# Side-chain replacements in a nanobody against Vibrio cholerae acylphosphatase

The starting design is a nanobody of 115 residues, modelled against a largely helical face of acylphosphatase from Vibrio cholerae serotype O1.

Target sequence: MEKQCSKFIVSGHVQGVGFRYHTSHQGLKLGLTGYAKNLNNGDVEVVACGTPERLEELYLWLQEGPKTASVRQVRRLSSELEHDYQGFEIL

Starting design: QLQLVESGGGLVQAGGSMRLSCAASRNLDGYPGGWHRQAPGKQRELVAKIVGDRINYADSVKGRFTISRDNTKNTVYLQMNSLKVEDTAVYYCAALDLASGKGYWGQGTQVTVSS

Backbone model:
Amino acid sequence: MEKQCSKFIVSGHVQGVGFRYHTSHQGLKLGLTGYAKNLNNGDVEVVACGTPERLEELYLWLQEGPKTASVRQVRRLSSELEHDYQGFEIL
Amino acid sequence: QLQLVESGGGLVQAGGSMRLSCAASRNLDGYPGGWHRQAPGKQRELVAKIVGDRINYADSVKGRFTISRDNTKNTVYLQMNSLKVEDTAVYYCAALDLASGKGYWGQGTQVTVSS
Repeated sequence: MEKQCSKFIVSGHVQGVGFRYHTSHQGLKLGLTGYAKNLNNGDVEVVACGTPERLEELYLWLQEGPKTASVRQVRRLSSELEHDYQGFEIL
Repeated sequence: QLQLVESGGGLVQAGGSMRLSCAASRNLDGYPGGWHRQAPGKQRELVAKIVGDRINYADSVKGRFTISRDNTKNTVYLQMNSLKVEDTAVYYCAALDLASGKGYWGQGTQVTVSS
């Protein structure tokens, strides 16, 4: 399977609650690379790269997030990012 | 290991109704879950989710679709009314094991809405 990247925009009570840390942990556990980044509007931007199957697993997990967060919506955007991330960063 | 099997898909005329079922191999307590769909050429997206007593719908289906759960049968349902051609997609049942973070997907069931 060819490597792909996806971008997710996660809305809700998702900053200051460990969301980026737990997302990074989940991404690495799935063998994905990328990042989780706080946005100025309160959302978290998640970019993840890996197999389509692993990206679907992350997407499903992001619908819930950690217990400390309240995820209202996960918008999934087409991504043409051709970047080779090292690990899964918190930004 | 959790298995999910969708059923109830098929061909339906616009304006019609259809009910999808997702049978689970075990009790779904502690497994947030719901229905997703993937239209041709599009990414898989949430349709409806149910977590305990909380239910959320995608904006495009609010007022037309109803998710429900029968815990005695380990089954999640999606009642789809007032179907539109745009609802044509493969519909997937999904559940998340909160303890492990592992997700489970069914095989999918095709829903085709014709005008």

All structures and binding effects here come from computation rather than experiment. Numbering is sequential along each chain and follows no antibody scheme.

The nanobody uses both its framework and its complementarity-determining regions (CDRs). In the framework, His36 and Leu46 meet target Tyr59, Trp105 covers target Glu56 and Leu60, and Gln43 and Arg44 reach target Arg76 on a strand. In CDR3, Ala94 rests on target Leu60, Leu96 on target Trp61 and Glu64, and Leu98 on that same glutamate.

Each mutant is built on, and compared with, the best design so far, called the template. Residues belong to the binder unless marked as the target's.

## Lys49Gln

Next to the template, the Lys49Gln mutant is predicted to bind far worse. Lys49, in CDR2, donates a hydrogen bond to the backbone of target Gln63. The shorter, neutral glutamine may be unable to replace that bond in this setting, but the mutant has no reliable pose to inspect.

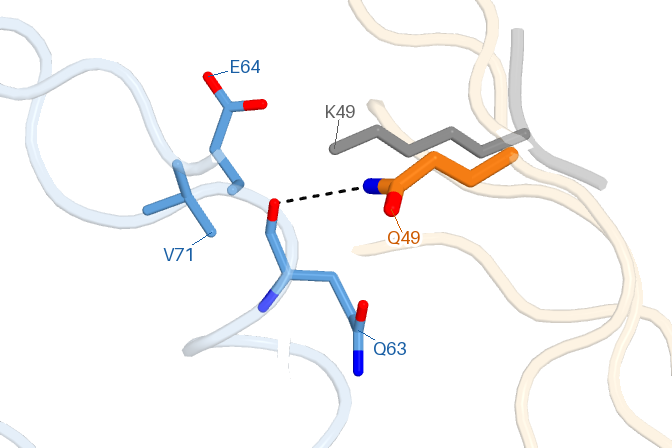
Lys49Gln with target Gln63, Glu64 and Val71, showing the old side chain in gray, the new one in orange and target residues in blue. Throughout, dashed lines are the polar contacts of just the one model drawn; the description keeps to bonds found in a majority of the models.

## Pro32Arg, Val51Glu, Ser100Gln and Gly103Trp

Should the binder carry Pro32Arg, Val51Glu, Ser100Gln and Gly103Trp, its affinity is expected to fall sharply. In the template, Pro32 (CDR1) rests on target Glu64 and Val51 (CDR2) grazes it. In CDR3, Ser100 makes a backbone hydrogen bond to target Lys29, and Gly103 skims target Leu60. Repulsion between glutamates and crowding by tryptophan are both plausible, but the pose is uncertain and no single cause is isolated.

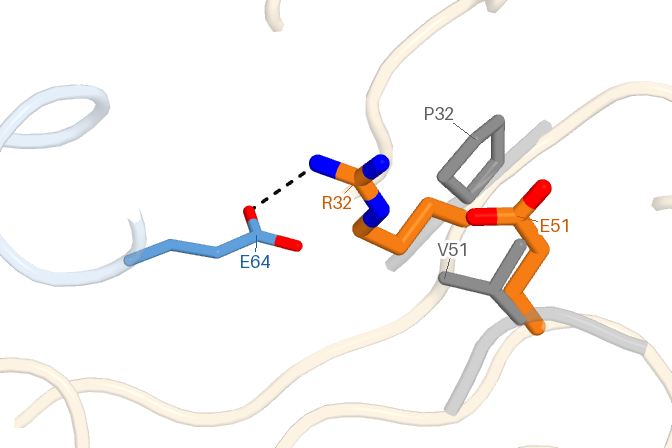
Pro32Arg and Val51Glu with target Glu64, the template superimposed on the mutant's pose.

## Gly103Lys

Judged against the template, Gly103Lys confers greatly diminished predicted binding. Glycine, which lacks a side chain, only just reaches target Leu60, and the lysine mutant cannot be placed with confidence. The position may have little spare room, or may need glycine's backbone flexibility.

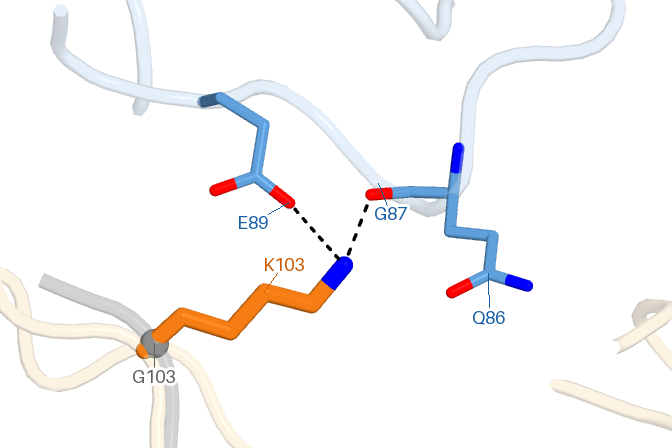
Gly103Lys with target Gln86, Gly87 and Glu89, the template superimposed on the mutant's pose.

## Asn56Asp

According to the structural model, Asn56Asp leaves binding essentially unaffected. The CDR2 asparagine has no steady partner, and aspartate only brushes target Arg72. Hydrogen bonds appear from Gln43 to target Ser6 and from Arg54 to the backbone of target Val71 and Arg72. Meanwhile Arg44 leaves target Glu56 and Gly101 loses its bond to target Gln26, so gains and losses may cancel.

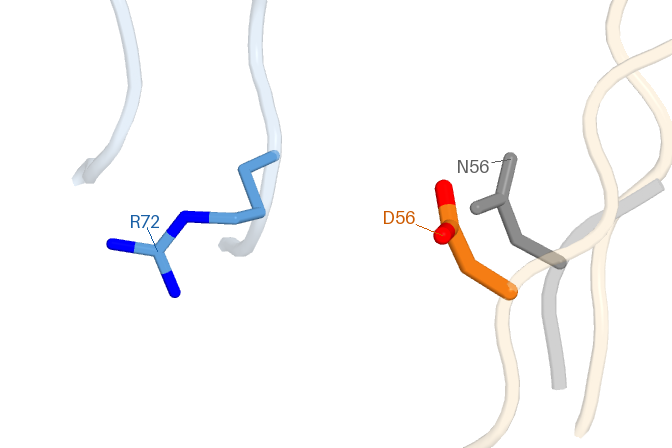
Asn56Asp with target Arg72.

## Pro32Asn

Pro32Asn has no appreciable effect on predicted binding. Proline's packing against target Glu64 gives way to a hydrogen bond with the same residue, while Arg44 and Gly101 again lose their contacts with target Glu56 and Gln26. A new hydrogen bond often yields little, since both partners must give up bonds to water.

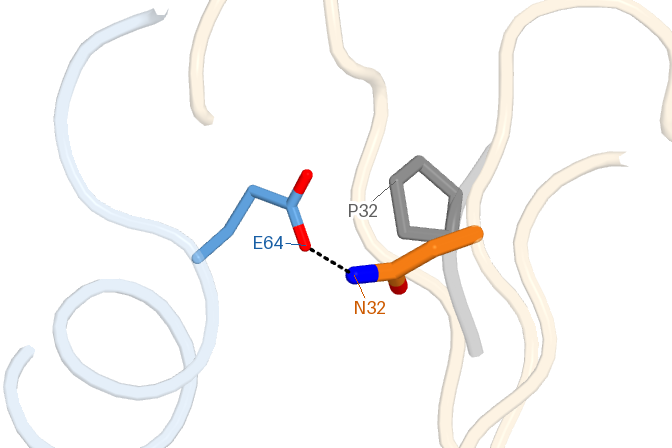
Pro32Asn with target Glu64.

## Pro32Leu

Compared with the template, the Pro32Leu mutant is predicted to bind better. Where proline leans on target Glu64 alone, leucine lightly touches target Leu60, Gln63 and Glu64. A longer nonpolar side chain may cover this stretch of helix better, though such light contacts are only a partial explanation. This mutant becomes the template.

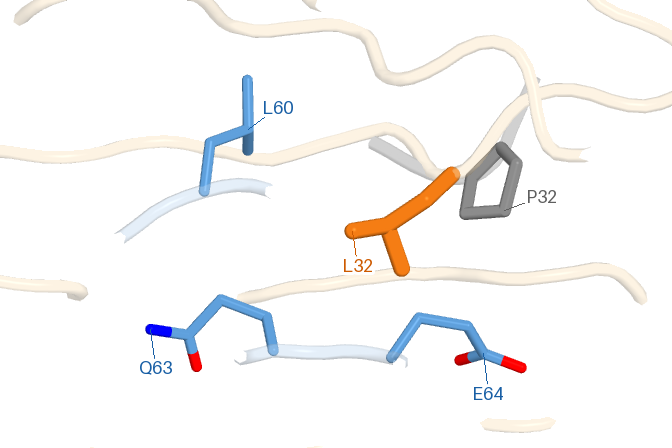
Pro32Leu with target Leu60, Gln63 and Glu64.

## Ala94Ile

Should the binder carry Ala94Ile, its affinity is expected to hold steady. Both side chains sit against target Leu60. His36 now meets that leucine too, and Trp105 reaches target Glu57. There is evidently room for a larger nonpolar group, but the added contacts bring no clear gain, and alanine stays.

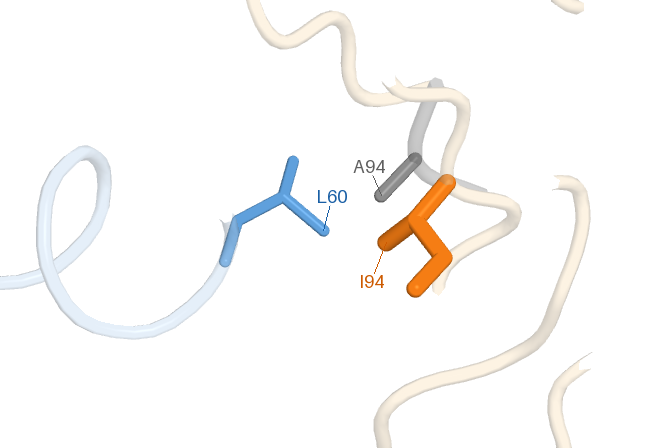
Ala94Ile with target Leu60.

## Asp29Ser

Judged against the template, Asp29Ser confers no real change in computed binding. Neither residue at this CDR1 position keeps contact with the target. Elsewhere, Leu32 settles against target Gln63, and Arg54 loses the salt bridge that it makes with target Glu64 in the current template.

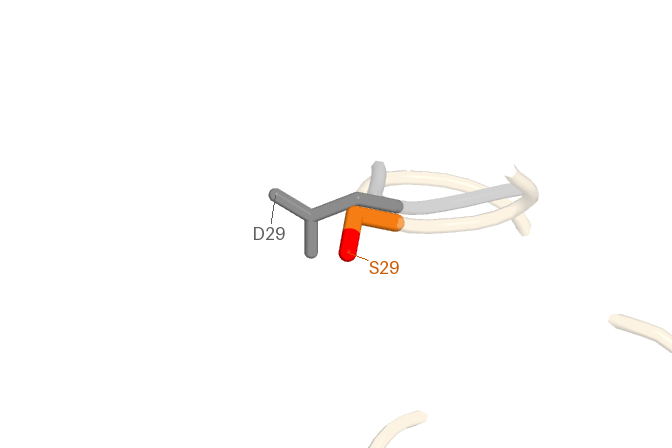
Asp29Ser, with no target residue near enough to draw.

## Gly103Leu

According to the structural model, Gly103Leu greatly decreases binding. Leucine might seem a natural partner for target Leu60, which the glycine grazes, yet no dependable pose emerges. With charged and nonpolar replacements faring alike, size or backbone geometry is a likelier cause than polarity.

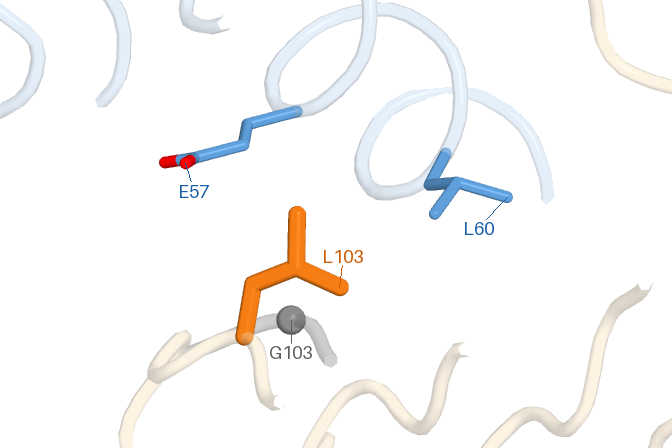
Gly103Leu with target Glu57 and Leu60.

## Leu32Phe

Leu32Phe makes little difference to predicted binding. The ring lies against target Leu60 and Gln63, which leucine only brushes. Lys49 gains a salt bridge with target Glu64, but Lys102 approaches the like charge of target Arg54, perhaps offsetting the gains. Leucine is retained.

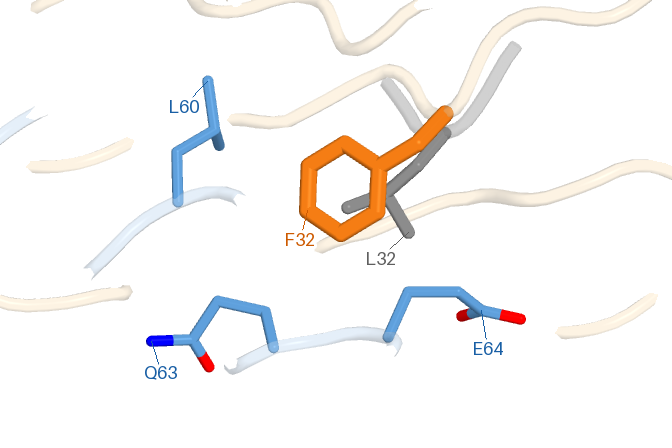
Leu32Phe with target Leu60, Gln63 and Glu64.

## Leu32Tyr, Val51His, Asn56Tyr and Ala94Ile

Next to the template, the mutant with Leu32Tyr, Val51His, Asn56Tyr and Ala94Ile is predicted to bind far worse. Beforehand, Leu32 and Val51 skim the helix around target Glu64, Asn56 grazes target Arg72, and Ala94 rests on target Leu60. The new contacts cannot be read reliably. Since Ala94Ile is tolerated alone, suspicion falls on the three new rings or on the combined bulk.

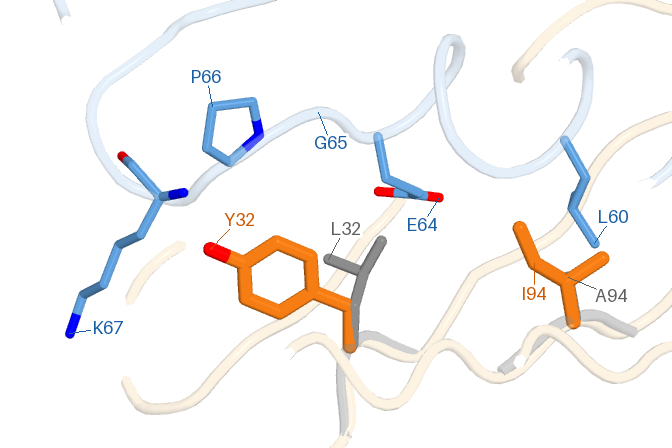
Leu32Tyr and Ala94Ile with target Leu60, Glu64, Gly65, Pro66 and Lys67, the template superimposed on the mutant's pose.

## Asp97Leu

With Asp97Leu, the binder's affinity is expected to stay about level. Although its CDR3 neighbors Leu96 and Leu98 lie in the interface, position 97 makes no lasting target contact with either side chain. That probably explains why removing a charge matters so little.

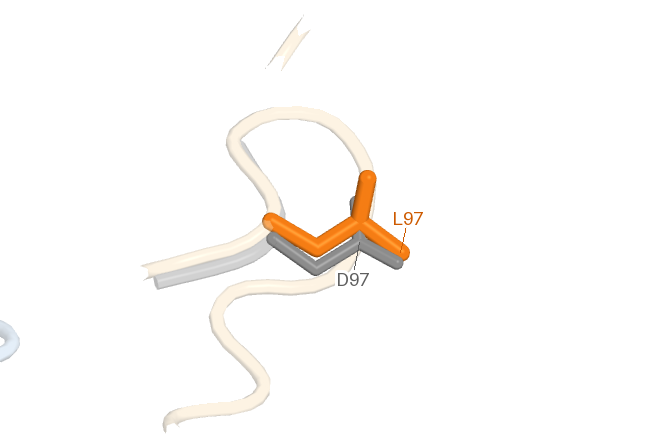
Asp97Leu, with no target residue near enough to draw.

## Arg54Lys

Judged against the template, Arg54Lys leaves computed binding much the same. Lysine preserves the charge at this CDR2 position but loses the salt bridge with target Glu64. Gln43 also stops packing against target Arg76, and Lys102 nears the target's own Arg54. The lost bridge appears to contribute little.

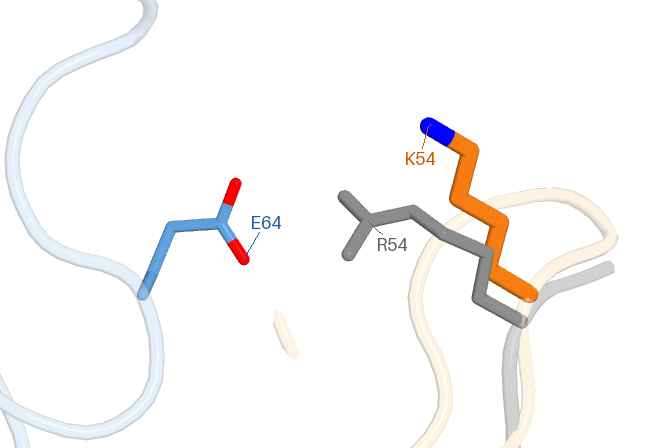
Arg54Lys with target Glu64.

## Lys49Ser, Ala95Leu, Leu96Tyr and Tyr104Phe

In the structural model, Lys49Ser, Ala95Leu, Leu96Tyr and Tyr104Phe together decrease binding severely. The template's Lys49 bonds to the backbone of target Gln63, Leu96 lies against target Leu60 and Trp61, and Ala95 and Tyr104 in CDR3 graze target Leu60. The mutant finds no convincing pose. Removing the lysine or reshaping the nonpolar patch could each be responsible.

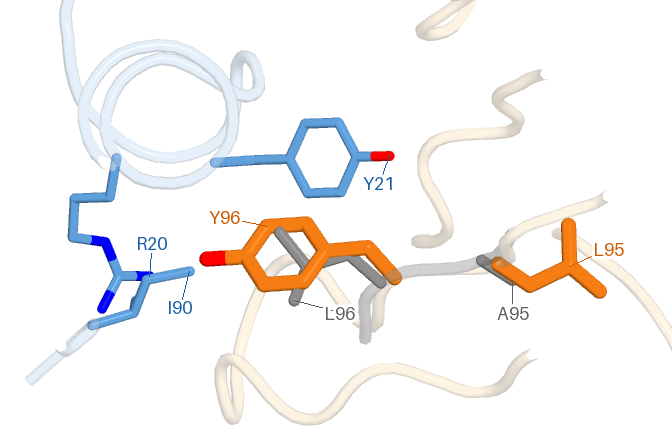
Leu96Tyr and Ala95Leu with target Arg20, Tyr21 and Ile90, the template superimposed on the mutant's pose.

## Gly101Ser

Gly101Ser has no clear effect on predicted binding. This CDR3 residue keeps its backbone hydrogen bond to target Gln26, and the new hydroxyl bonds to target Trp61. Gln43 also gains a bond to target Ser79. As before, the added polar contacts may only repay the cost of displacing water.

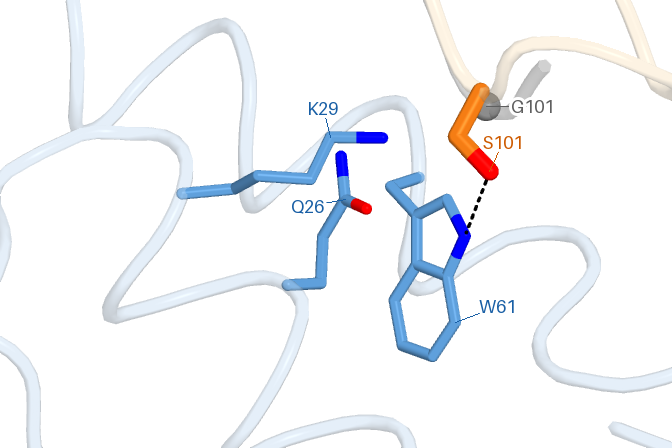
Gly101Ser with target Gln26, Lys29 and Trp61.

## Arg54Asn

Set beside the template, the Arg54Asn mutant is predicted to bind about equally well. Asparagine finds no steady partner, so the salt bridge with target Glu64 disappears, while Leu32 settles against target Gln63. Together with the lysine mutant, this suggests that neither the bridge nor the charge is needed here.

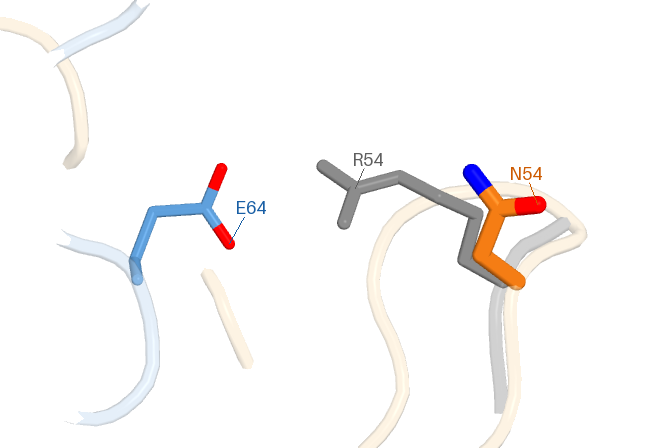
Arg54Asn with target Glu64.

## Asp29Ser, Gly30Ser, Gly33Val and Gly103Pro

Should the binder carry Asp29Ser, Gly30Ser, Gly33Val and Gly103Pro, its affinity is expected to drop steeply. The three CDR1 positions make no steady target contact before or after. Proline presses on target Glu57, whereas glycine skims target Leu60. Leu32, Gln43 and Leu46 gain contacts with target Gln63, Ser79 and Tyr59 respectively, and Arg54 loses its salt bridge. These contacts do not explain so large a loss. Earlier results make position 103 the suspect, although proline is not tested alone.

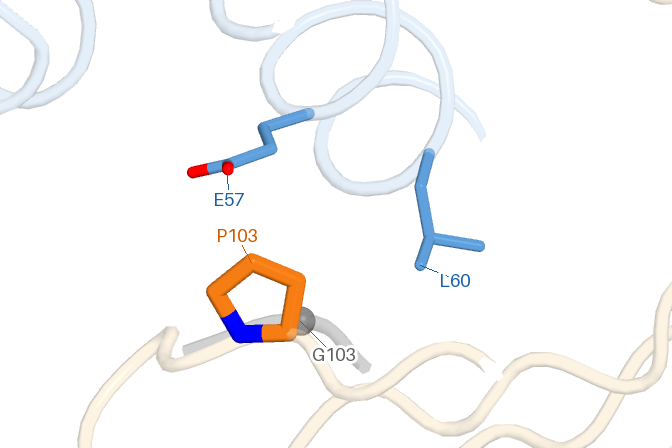
Gly103Pro with target Glu57 and Leu60.

## Val51Lys

Judged against the template, Val51Lys confers improved predicted binding. Valine scarcely reaches target Glu64, whereas lysine lies against it and forms a salt bridge. Leu32 also closes on target Gln63, and Leu96 on target Glu64. Charge pairing combined with closer packing probably accounts for the gain, and may distinguish this bridge from the dispensable one at position 54. The mutant, carrying Leu32 and Lys51, becomes the template.

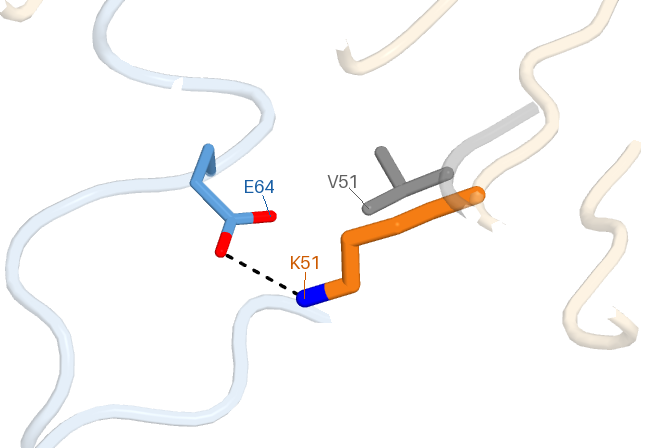
Val51Lys with target Glu64.

## Asp29Ser, Gly33Val, Lys49Gln and Asn56Asp

According to the structural model, Asp29Ser, Gly33Val, Lys49Gln and Asn56Asp together increase binding. Positions 29 and 33 still have no steady partner, and position 56 loses its light touch on target Arg72. Lys49's hydrogen bonds to the backbone of target Gln63 and Val71 give way to glutamine packing against target Gln63. Leu46 loses its own packing there, and Gln43 gains a bond to target Ser6.

The contacts offer no clear explanation, and no single replacement can take the credit. Lys49Gln, so damaging alone in the starting design, is accommodated here, perhaps because Lys51 now supplies a nearby positive anchor. All four replacements are kept.

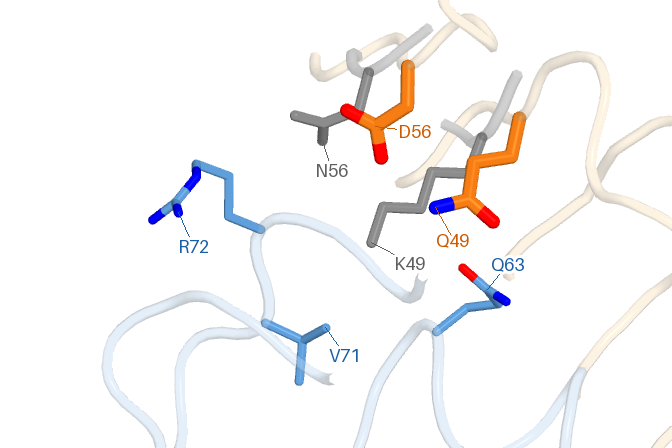
Lys49Gln and Asn56Asp with target Gln63, Val71 and Arg72.

## The resulting design

The last mutant is the best overall. It carries Asp29Ser, Pro32Leu, Gly33Val, Lys49Gln, Val51Lys and Asn56Asp, and is predicted to bind far better than the starting design, with a confidently modelled interface.

Final design: QLQLVESGGGLVQAGGSMRLSCAASRNLSGYLVGWHRQAPGKQRELVAQIKGDRIDYADSVKGRFTISRDNTKNTVYLQMNSLKVEDTAVYYCAALDLASGKGYWGQGTQVTVSS

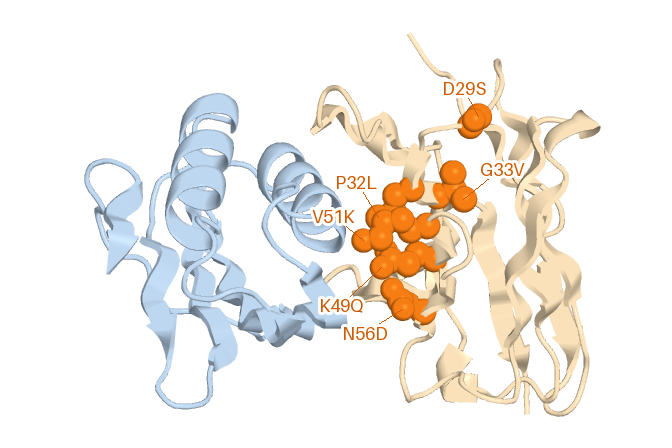
The whole final complex, with the target in pale blue, the binder in pale orange and the side chains that differ from the start as orange spheres.

## What this target wants from a binder

The predictions favor nonpolar cover for the target helix that bears Glu56, Leu60, Trp61, Gln63 and Glu64. The binder supplies it through Leu32, Ala94, Leu96, Leu98 and Trp105, with phenylalanine at 32 or isoleucine at 94 serving about as well. They also favor a long, positive side chain at 51, where lysine both packs and pairs with target Glu64. The framework completes the modelled interface, with His36 and Leu46 at target Tyr59 and the polar Gln43 and Arg44 at target Arg76, though no mutant tests these positions.

Position 103 is best left as glycine, since every mutant that alters it is predicted to bind far worse. Adding several bulky side chains at once is also disfavored. Position 49 calls for care, because glutamine is accommodated only alongside Lys51 and other replacements. Single changes at 29, 54, 56, 97 and 101 make little computed difference, even when they add hydrogen bonds.